Minibinder variants against a Chromatiaceae sigma-70 family RNA polymerase sigma factor

Target sequence: MSAHGFGRPIAPEIIKAAQRGQPDALKRFYSHFADAVLRLCSGMLGSAEDGRDLTQDIFIKAFACLADIKQPLAVGGWLKQLSVRLALDTLRQRNRQQQLSDDESDNISDQSWNSAIDSLTRLDDVERIMAVLSEQQRVLVWLYAVEGYSHQQLAELLQLSEQNVRQQYRRALTKLATQLKQGEL

Starting binder: MSEEAVRKRIEYFKKYGVKEEIFIEYFNLSSESLKEFFNKAFEKFKGYSKPEFIGKIIEEGEEKLGEKEQKKLDIFLFFLVFDGGSNV

Backbone model:
């Protein structure tokens, strides 16, 4: 379990108090996980602005559901799963509404990434490069390479075979590498 | 691993746009089997374009590496792609 993000330890007493609805505990729960949720959502949605909006929705839902968690020490994993599920729901809703992907692609250069990948590369390059991928490929690459999901977990989450997950990852990286031919000499 | 061998690998990955700092961190954390795999892959796939090299080395890793090493390779290649731009 990572020492940062969703794996960052939090006192079980805080979670138990938050489960009872105590406002100070809910605030501490939010403050403890907000950056991790924001980074995940921004990465999956391809937009820091959309990531911030979804983060609020996630915590509203988390507060409503927190009482149902039987093991306070599992809250980080639970919140991560909730966050991924709601991000996927948002992406599916975008597709039904014709999400205006051309306009979104043109505007991605202004968006900021709060994920771990921002610490390793320039934000503008990441957004531009990721825009080449289909939504499914972007989600798969982000969850696998950045969030640490296994091929098996992604196969279940995306309703694909593990072989298809591996193939899509390879195709996504090859597609990205083709866009970066300027590093070739 | 000798200093000269490490430097040669750094220069090779710089050709594909990998920042030296990322390579040093990744290499220092890699297992001996992963290091051996990279050495053989550089020789086997010498002369391929960057997209072809990435595709070939992923396939080779699926055949020859355990799950943990394969995961490290996949993550390294992900950052290799992103460092292909004019990144810091």
């Amino acid at each position: 379990m990572s020492a940062h993000g969703f794996g960052r330890p939090i006192a079980p007493e805080i979670i138990k108090a938050a489960q009872r609805g105590q406002p100070d505990a809910l605030k501490r729960f939010y403050s403890h996980f907000a950056d991790a949720v924001l980074r995940l959502c921004s990465g999956m949605l391809g937009s820091a602005e959309d990531g911030r909006d979804l983060t609020q929705d996630i915590f509203i839902k988390a507060f409503a559901c927190l009482a149902d968690i039987k093991q306070p020490l599992a809250v980080g994993g639970w919140l991560k799963q909730l966050s991924v599920r709601l991000a996927l729901d948002t992406l599916r809703q975008r597709n039904r509404q014709q999400q205006l992907s051309d306009d979104e692609s043109d505007n991605i250069s202004d968006q900021s990434w709060n994920s771990a990948i921002d610490s390793l590369t320039r934000l503008d390059d990441v957004e531009r490069i990721m825009a080449v991928l289909s939504e499914q490929q972007r989600v798969l690459v982000w969850l696998y390479a950045v969030e640490g999901y296994s091929h098996q977990q992604l196969a279940e989450l995306l309703q694909l075979s593990e072989q298809n997950v591996r193939q899509q990852y390879r195709r996504a990286l090859t597609k990205l590498a083709t866009q970066l031919k300027q590093g070739e000499l | 691993m000798s200093e000269e061998a490490v430097r040669k690998r750094i220069e090779y990955f710089k050709k594909y746009g990998v920042k030296e700092e990322i390579f040093i961190e990744y290499f220092n954390l890699s297992s001996e089997s992963l290091k051996e795999f990279f050495n053989k892959a550089f020789e086997k796939f010498k002369g391929y374009s960057k997209p072809e090299f990435i595709g070939k080395i992923i396939e080779e890793g699926e055949e020859k590496l355990g799950e943990k090493e394969q995961k490290k390779l996949d993550i390294f290649l992900f950052f290799l792609v992103f460092d292909g731009g004019s990144n810091v």

Every structure and every change in binding described here is a computed prediction, and none has been measured.

1. D83Y lowers predicted affinity relative to the starting binder, which remains the baseline. D83, in binder helix 5, has no persistent contact with the target. The tyrosine variant cannot be placed reliably, so the contacts offer no explanation for the drop.

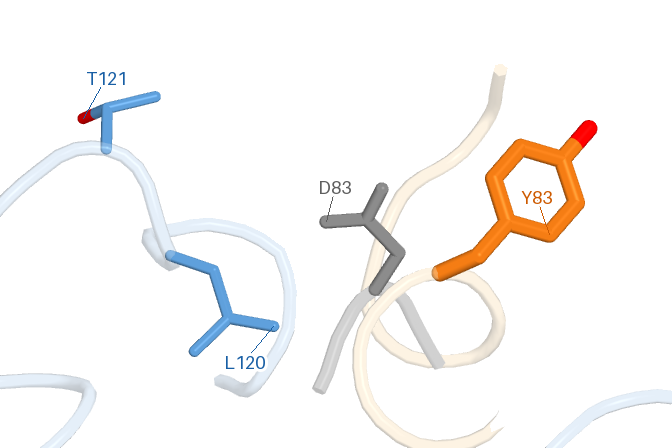
D83Y near target L120 and T121, with the old side chain in gray, the new one in orange and target residues in blue. These views use one predicted model apiece and draw its polar contacts as dashes; the discussion ignores those that don't recur across predictions.

2. With F82L, predicted affinity is about the same. In helix 5, binder F82 rests against target T121 and I129; the smaller leucine keeps only I129, and the binder shifts its position. An aromatic ring seems dispensable here when a hydrophobic side chain still reaches that isoleucine. The baseline keeps F82.

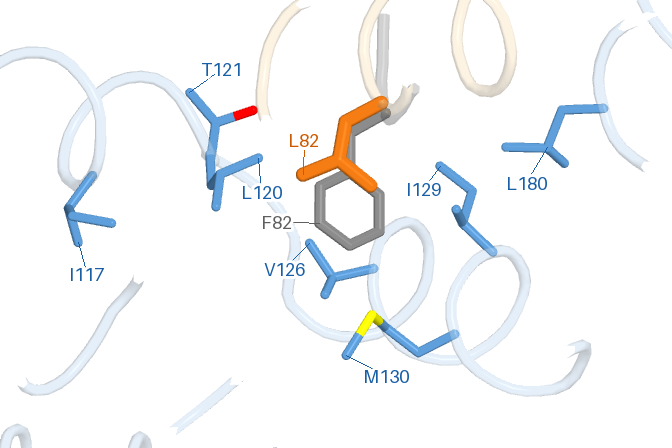
F82L among target residues including T121, V126 and I129.

3. D83Y and G84A together raise predicted affinity and become the new baseline. Binder position 83 still has no lasting contact, but where G84 only grazed target Q182, A84 packs against target L180. The binder also shifts, bringing its F78 against target L176. Since D83Y alone is unfavorable, the alanine appears to make the difference, perhaps by adding a nonpolar contact and steadying helix 5, although it is not tested without the tyrosine.

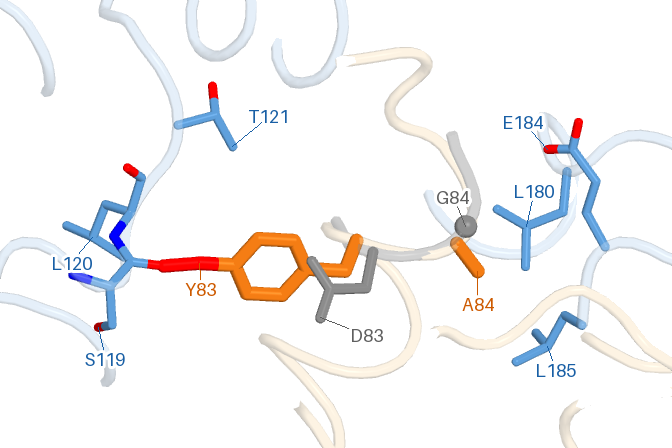
G84A and D83Y, with target residues including L120, T121 and L180.

4. The pair E25G and K50Q weakens the modelled interaction and is dropped. In helix 4, binder K50 hydrogen-bonds to the backbone of target K181 and lies against target L185; glutamine keeps the packing but loses the bond. Binder position 25, in helix 2, has no consistent contact in either model, though glycine tends to destabilize helices. Either mutation could account for the loss.

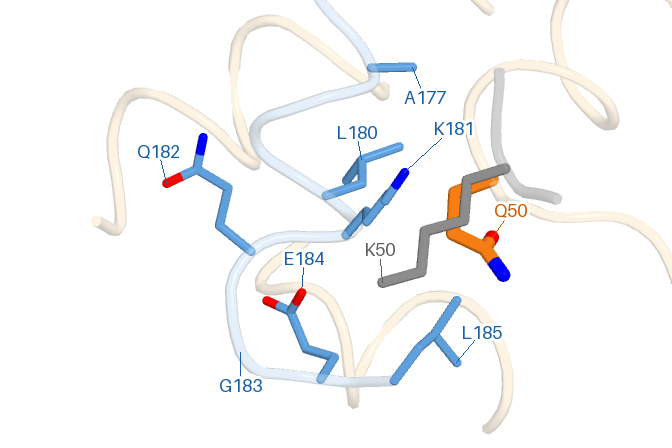
K50Q beside the target stretch from L180 to L185.

5. With F78R and F82Y, predicted affinity falls sharply, and the baseline stands. Binder F78, in helix 5, sits in a hydrophobic pocket formed by target V141, A145, V146, L173 and L176, while binder F82 touches target V126 and I129. The variant has no dependable binding arrangement. Burying a charge or a hydroxyl among these nonpolar residues is likely to be costly, but this trial does not separate the two effects.

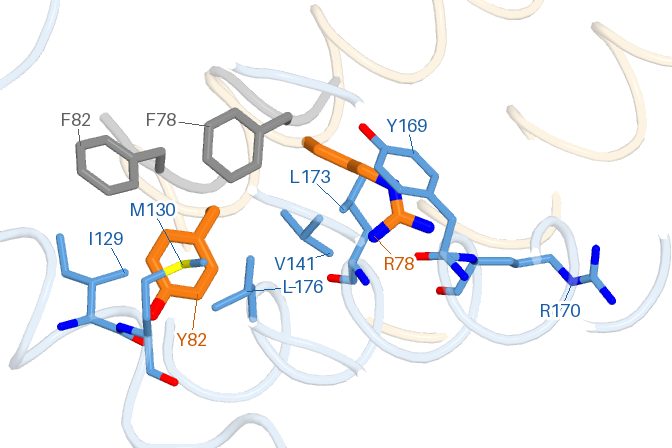
F78R and F82Y laid onto the baseline pose, with target residues including I129, V141, L173 and L176.

6. F78N on its own makes the modelled interaction much weaker and is discarded. The mutation removes the binder's ring from the same target pocket, and the complex can no longer be modelled with confidence. Asparagine is probably too small to fill the space and too polar for its lining.

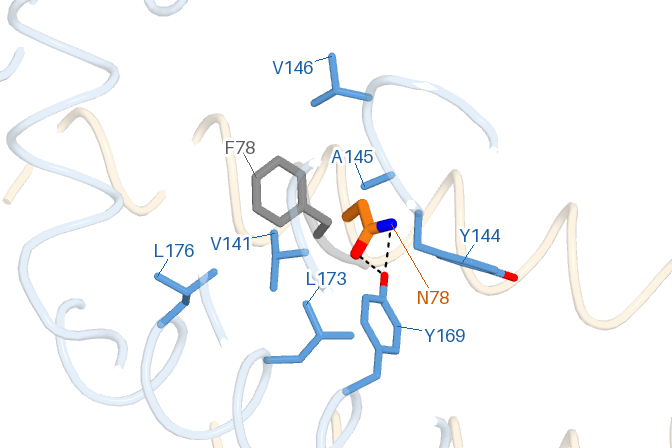
F78N with target residues including V141, A145, V146, L173 and L176.

7. Predicted affinity rises with V18F, which joins the baseline. V18, in a binder loop, makes no sustained contact, whereas the longer phenylalanine reaches target L180. Elsewhere, binder Y83 now packs against target I117 and L120 and hydrogen-bonds to the I117 backbone. The gain plausibly comes from covering more hydrophobic surface, both directly and through a better seating of helix 5.

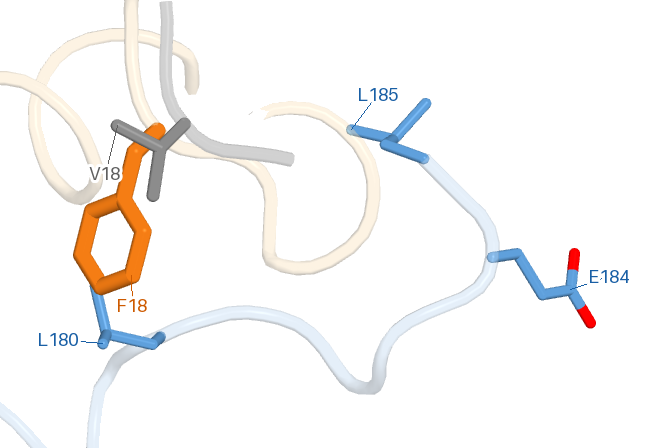
V18F near target L180, E184 and L185.

8. F78Y gives a far lower predicted affinity, so phenylalanine stays. In the baseline, binder F78 is surrounded by target V141, W142, A145, V146, L173 and L176; with tyrosine, the binder's placement is uncertain. The only chemical addition is a hydroxyl, which suggests that the pocket lacks either the room or a hydrogen-bond partner for it.

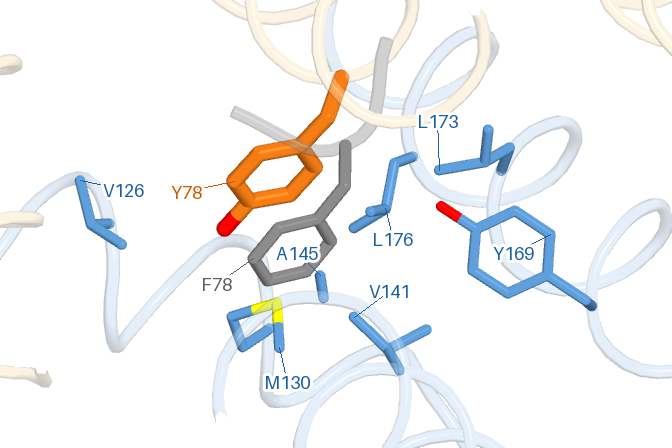
F78Y with target residues including M130, V141, A145 and L173.

9. K71R leaves predicted affinity essentially unchanged and is not kept. Both side chains, on binder helix 5, lie against target Y144 and G148. Lysine hydrogen-bonds to the target backbone at G148 and Y149, and arginine does so at Y144 and Y149, so either positive donor seems to serve. Binder I75 loses its contact with target A145, and binder Y83 its contacts with target I117, at no evident net cost.

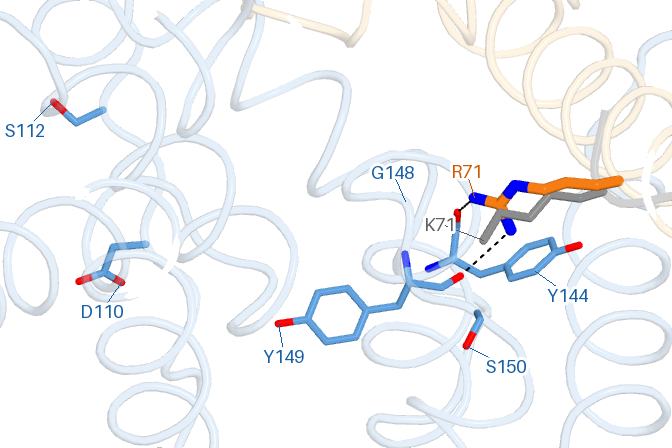
K71R beside target residues including Y144, G148 and Y149.

10. G85L strengthens the modelled interaction and is carried forward. Binder G85, in helix 5, offers only a hydrogen bond from its backbone to target R128. Leucine preserves that bond and adds packing against target I129, L176, Q179 and L180. Filling this largely nonpolar space apparently outweighs the contacts lost between binder Y83 and target I117, and between binder A84 and target L180.

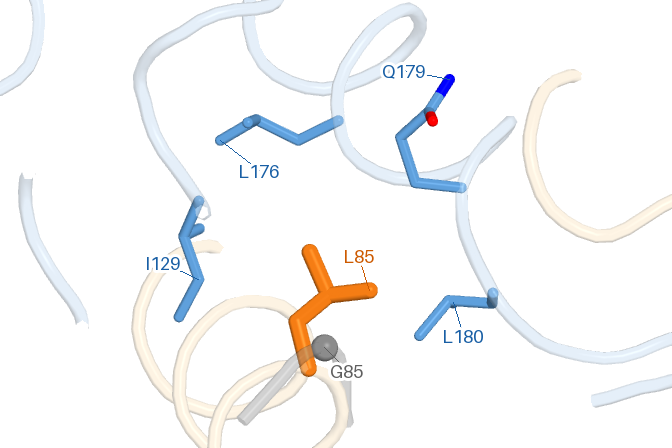
G85L with target I129, L176, Q179 and L180.

11. With I58L and V88Q, predicted affinity is higher, and both enter the baseline. In helix 4, binder L58 touches target R170 and L173, just as isoleucine does. At the binder's C-terminus, V88 only brushes target R128, whereas Q88 hydrogen-bonds to the backbone of target Q179 and K181 and packs against L180 and K181. Binder S86 also gains a hydrogen bond to target D125, while binder E59 stops packing against target R170. The new polar contacts are a plausible source of the gain, but neither mutation is tested alone.

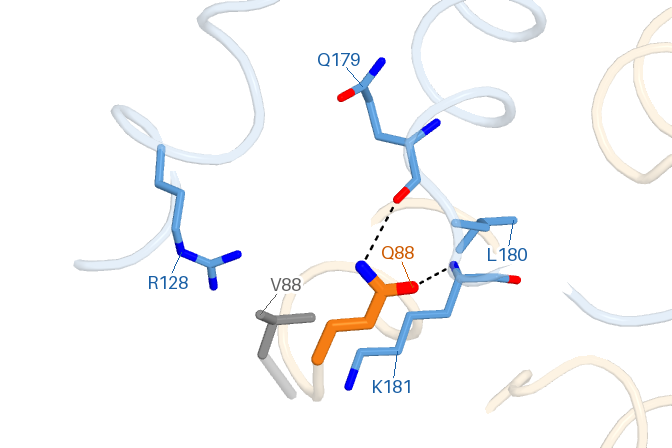
V88Q with target R128, Q179, L180 and K181.

12. Combining F78E with F82V sends predicted affinity steeply down, and neither is retained. In the baseline, binder F78 contacts target V141, W142, A145, L173 and L176, and binder F82 contacts target I129. No trustworthy model of the variant complex emerges. A carboxylate in the pocket would fit the pattern of the other polar replacements for F78, though the short, branched valine may add its own penalty.

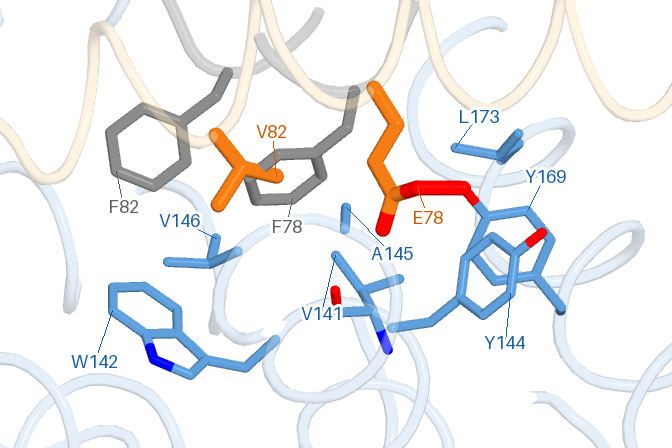
F78E and F82V, with target residues including V141, W142, A145 and L173.

13. The modelled interaction gets far weaker with L58E and Q70R, leaving the baseline as it is. Binder E58 forms a salt bridge with target R170 but gives up leucine's contact with target L173. In helix 5, binder Q70 only skims target H151 and R166, and arginine puts a positive charge close to that of R166. Binder F78 also loses touch with target W142. Lost hydrophobic packing and charge repulsion may both contribute, and the salt bridge does not rescue the pair.

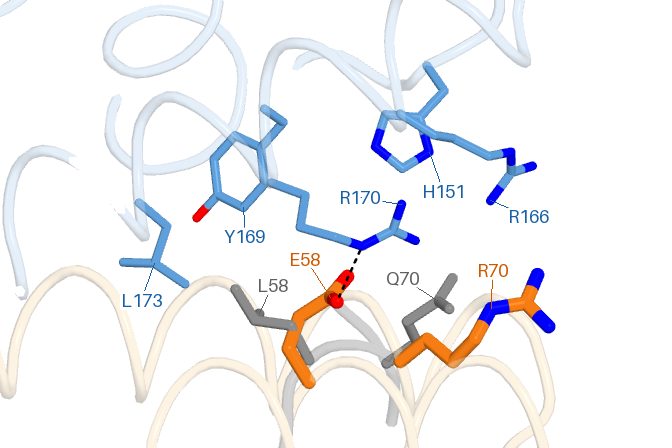
L58E and Q70R, with target residues including R166, R170 and L173.

14. D74N with Y83E has little net effect on predicted affinity, and the pair is set aside. In helix 5, binder N74 reproduces the contacts of aspartate: a hydrogen bond to target Y144, a backbone hydrogen bond to target Y169, and packing against both rings. Binder Y83 packs against target L120 and bonds to the backbone of L120 and T121, while E83 hardly reaches L120. A salt bridge appears between binder E67 and target R166. The charge at binder position 74 looks dispensable, although gains and losses could be cancelling.

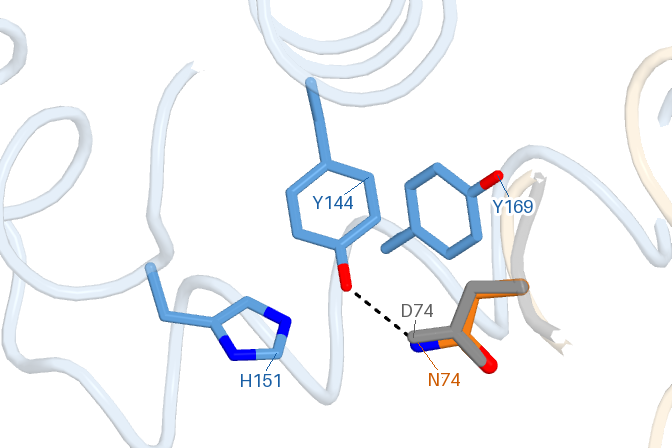
D74N with target Y144, H151 and Y169.

15. Predicted affinity holds roughly level with K72T, so the baseline keeps lysine. Binder K72, in helix 5, makes only glancing contact with target S112, and threonine is similarly marginal against target Q111 and W113. Binder F78 exchanges a contact with target W142 for one with M130. Position 72 appears to lie at the rim of the interface, where neither side chain contributes much.

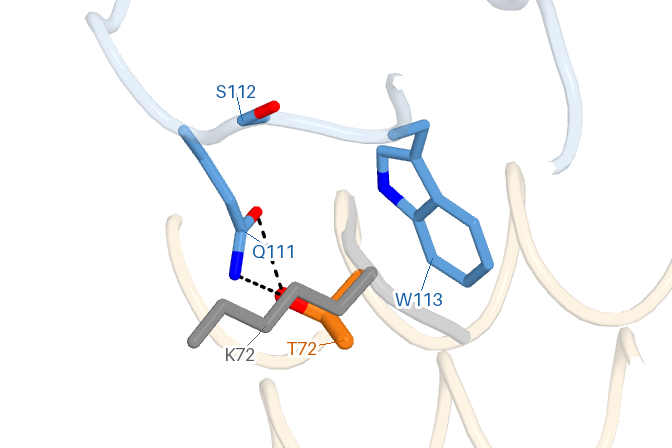
K72T near target Q111, S112 and W113.

16. E25W leaves the modelled interaction about as strong as before and is not adopted. In the current baseline, binder E25 rests against target W113 and A116. Tryptophan keeps both and extends to target I117 and L120. The contacts do not explain why this extra packing brings no benefit.

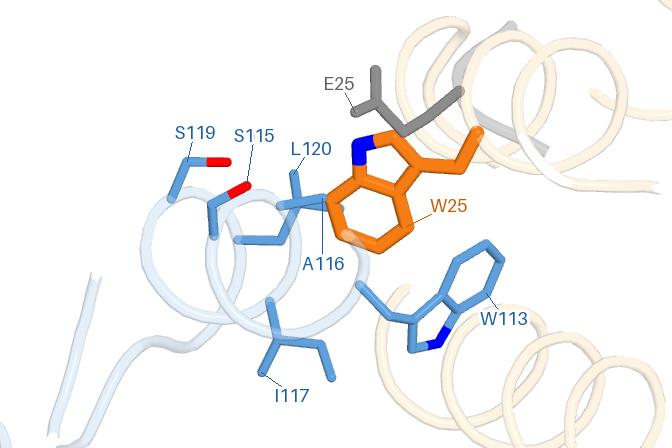
E25W with target residues including W113, A116, I117 and L120.

The best design overall is the baseline from trial 11, carrying V18F, I58L, D83Y, G84A, G85L and V88Q. Its predicted affinity is far higher than that of the starting binder, and its interface is modelled with confidence.

Final binder: MSEEAVRKRIEYFKKYGFKEEIFIEYFNLSSESLKEFFNKAFEKFKGYSKPEFIGKILEEGEEKLGEKEQKKLDIFLFFLVFYALSNQ

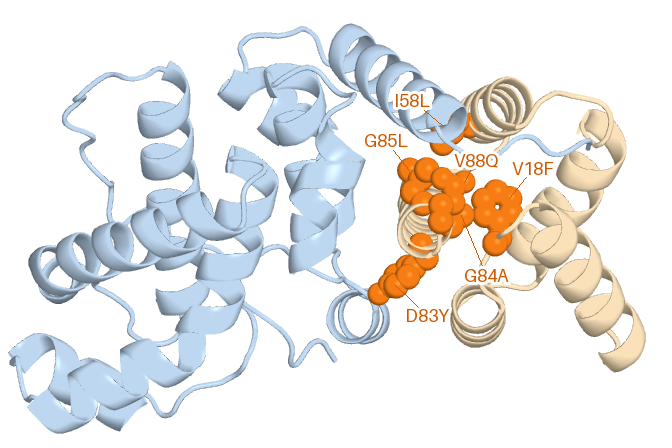
The whole final complex, with the target in pale blue, the binder in pale orange and side chains that differ from the start as orange spheres.

The predictions favor a binder that presents a hydrophobic face of helix 5, with F78 in the pocket formed by target V141, W142, A145, L173 and L176. Around it, they favor nonpolar binder side chains: phenylalanine or leucine at 82 against target I129, leucine at 85 among target I129, L176 and L180, and phenylalanine at 18 against target L180. Alanine is preferred to glycine at binder position 84 alongside Y83, and leucine or isoleucine at 58 maintains contact with target L173.

Polar groups fit best at the edges of this patch. In the models, lysine or arginine at binder position 71 and glutamine at 88 bond to the target backbone, as does binder K50, while aspartate or asparagine at 74 bonds to target Y144.

The predictions argue most strongly against polar or charged replacements for binder F78, even tyrosine. They also disfavor combining glutamate at binder position 58 with arginine at 70, near target R166, and combining E25G with K50Q. Extra contact is not always useful, since tryptophan at binder position 25 touches more of the target without raising predicted affinity.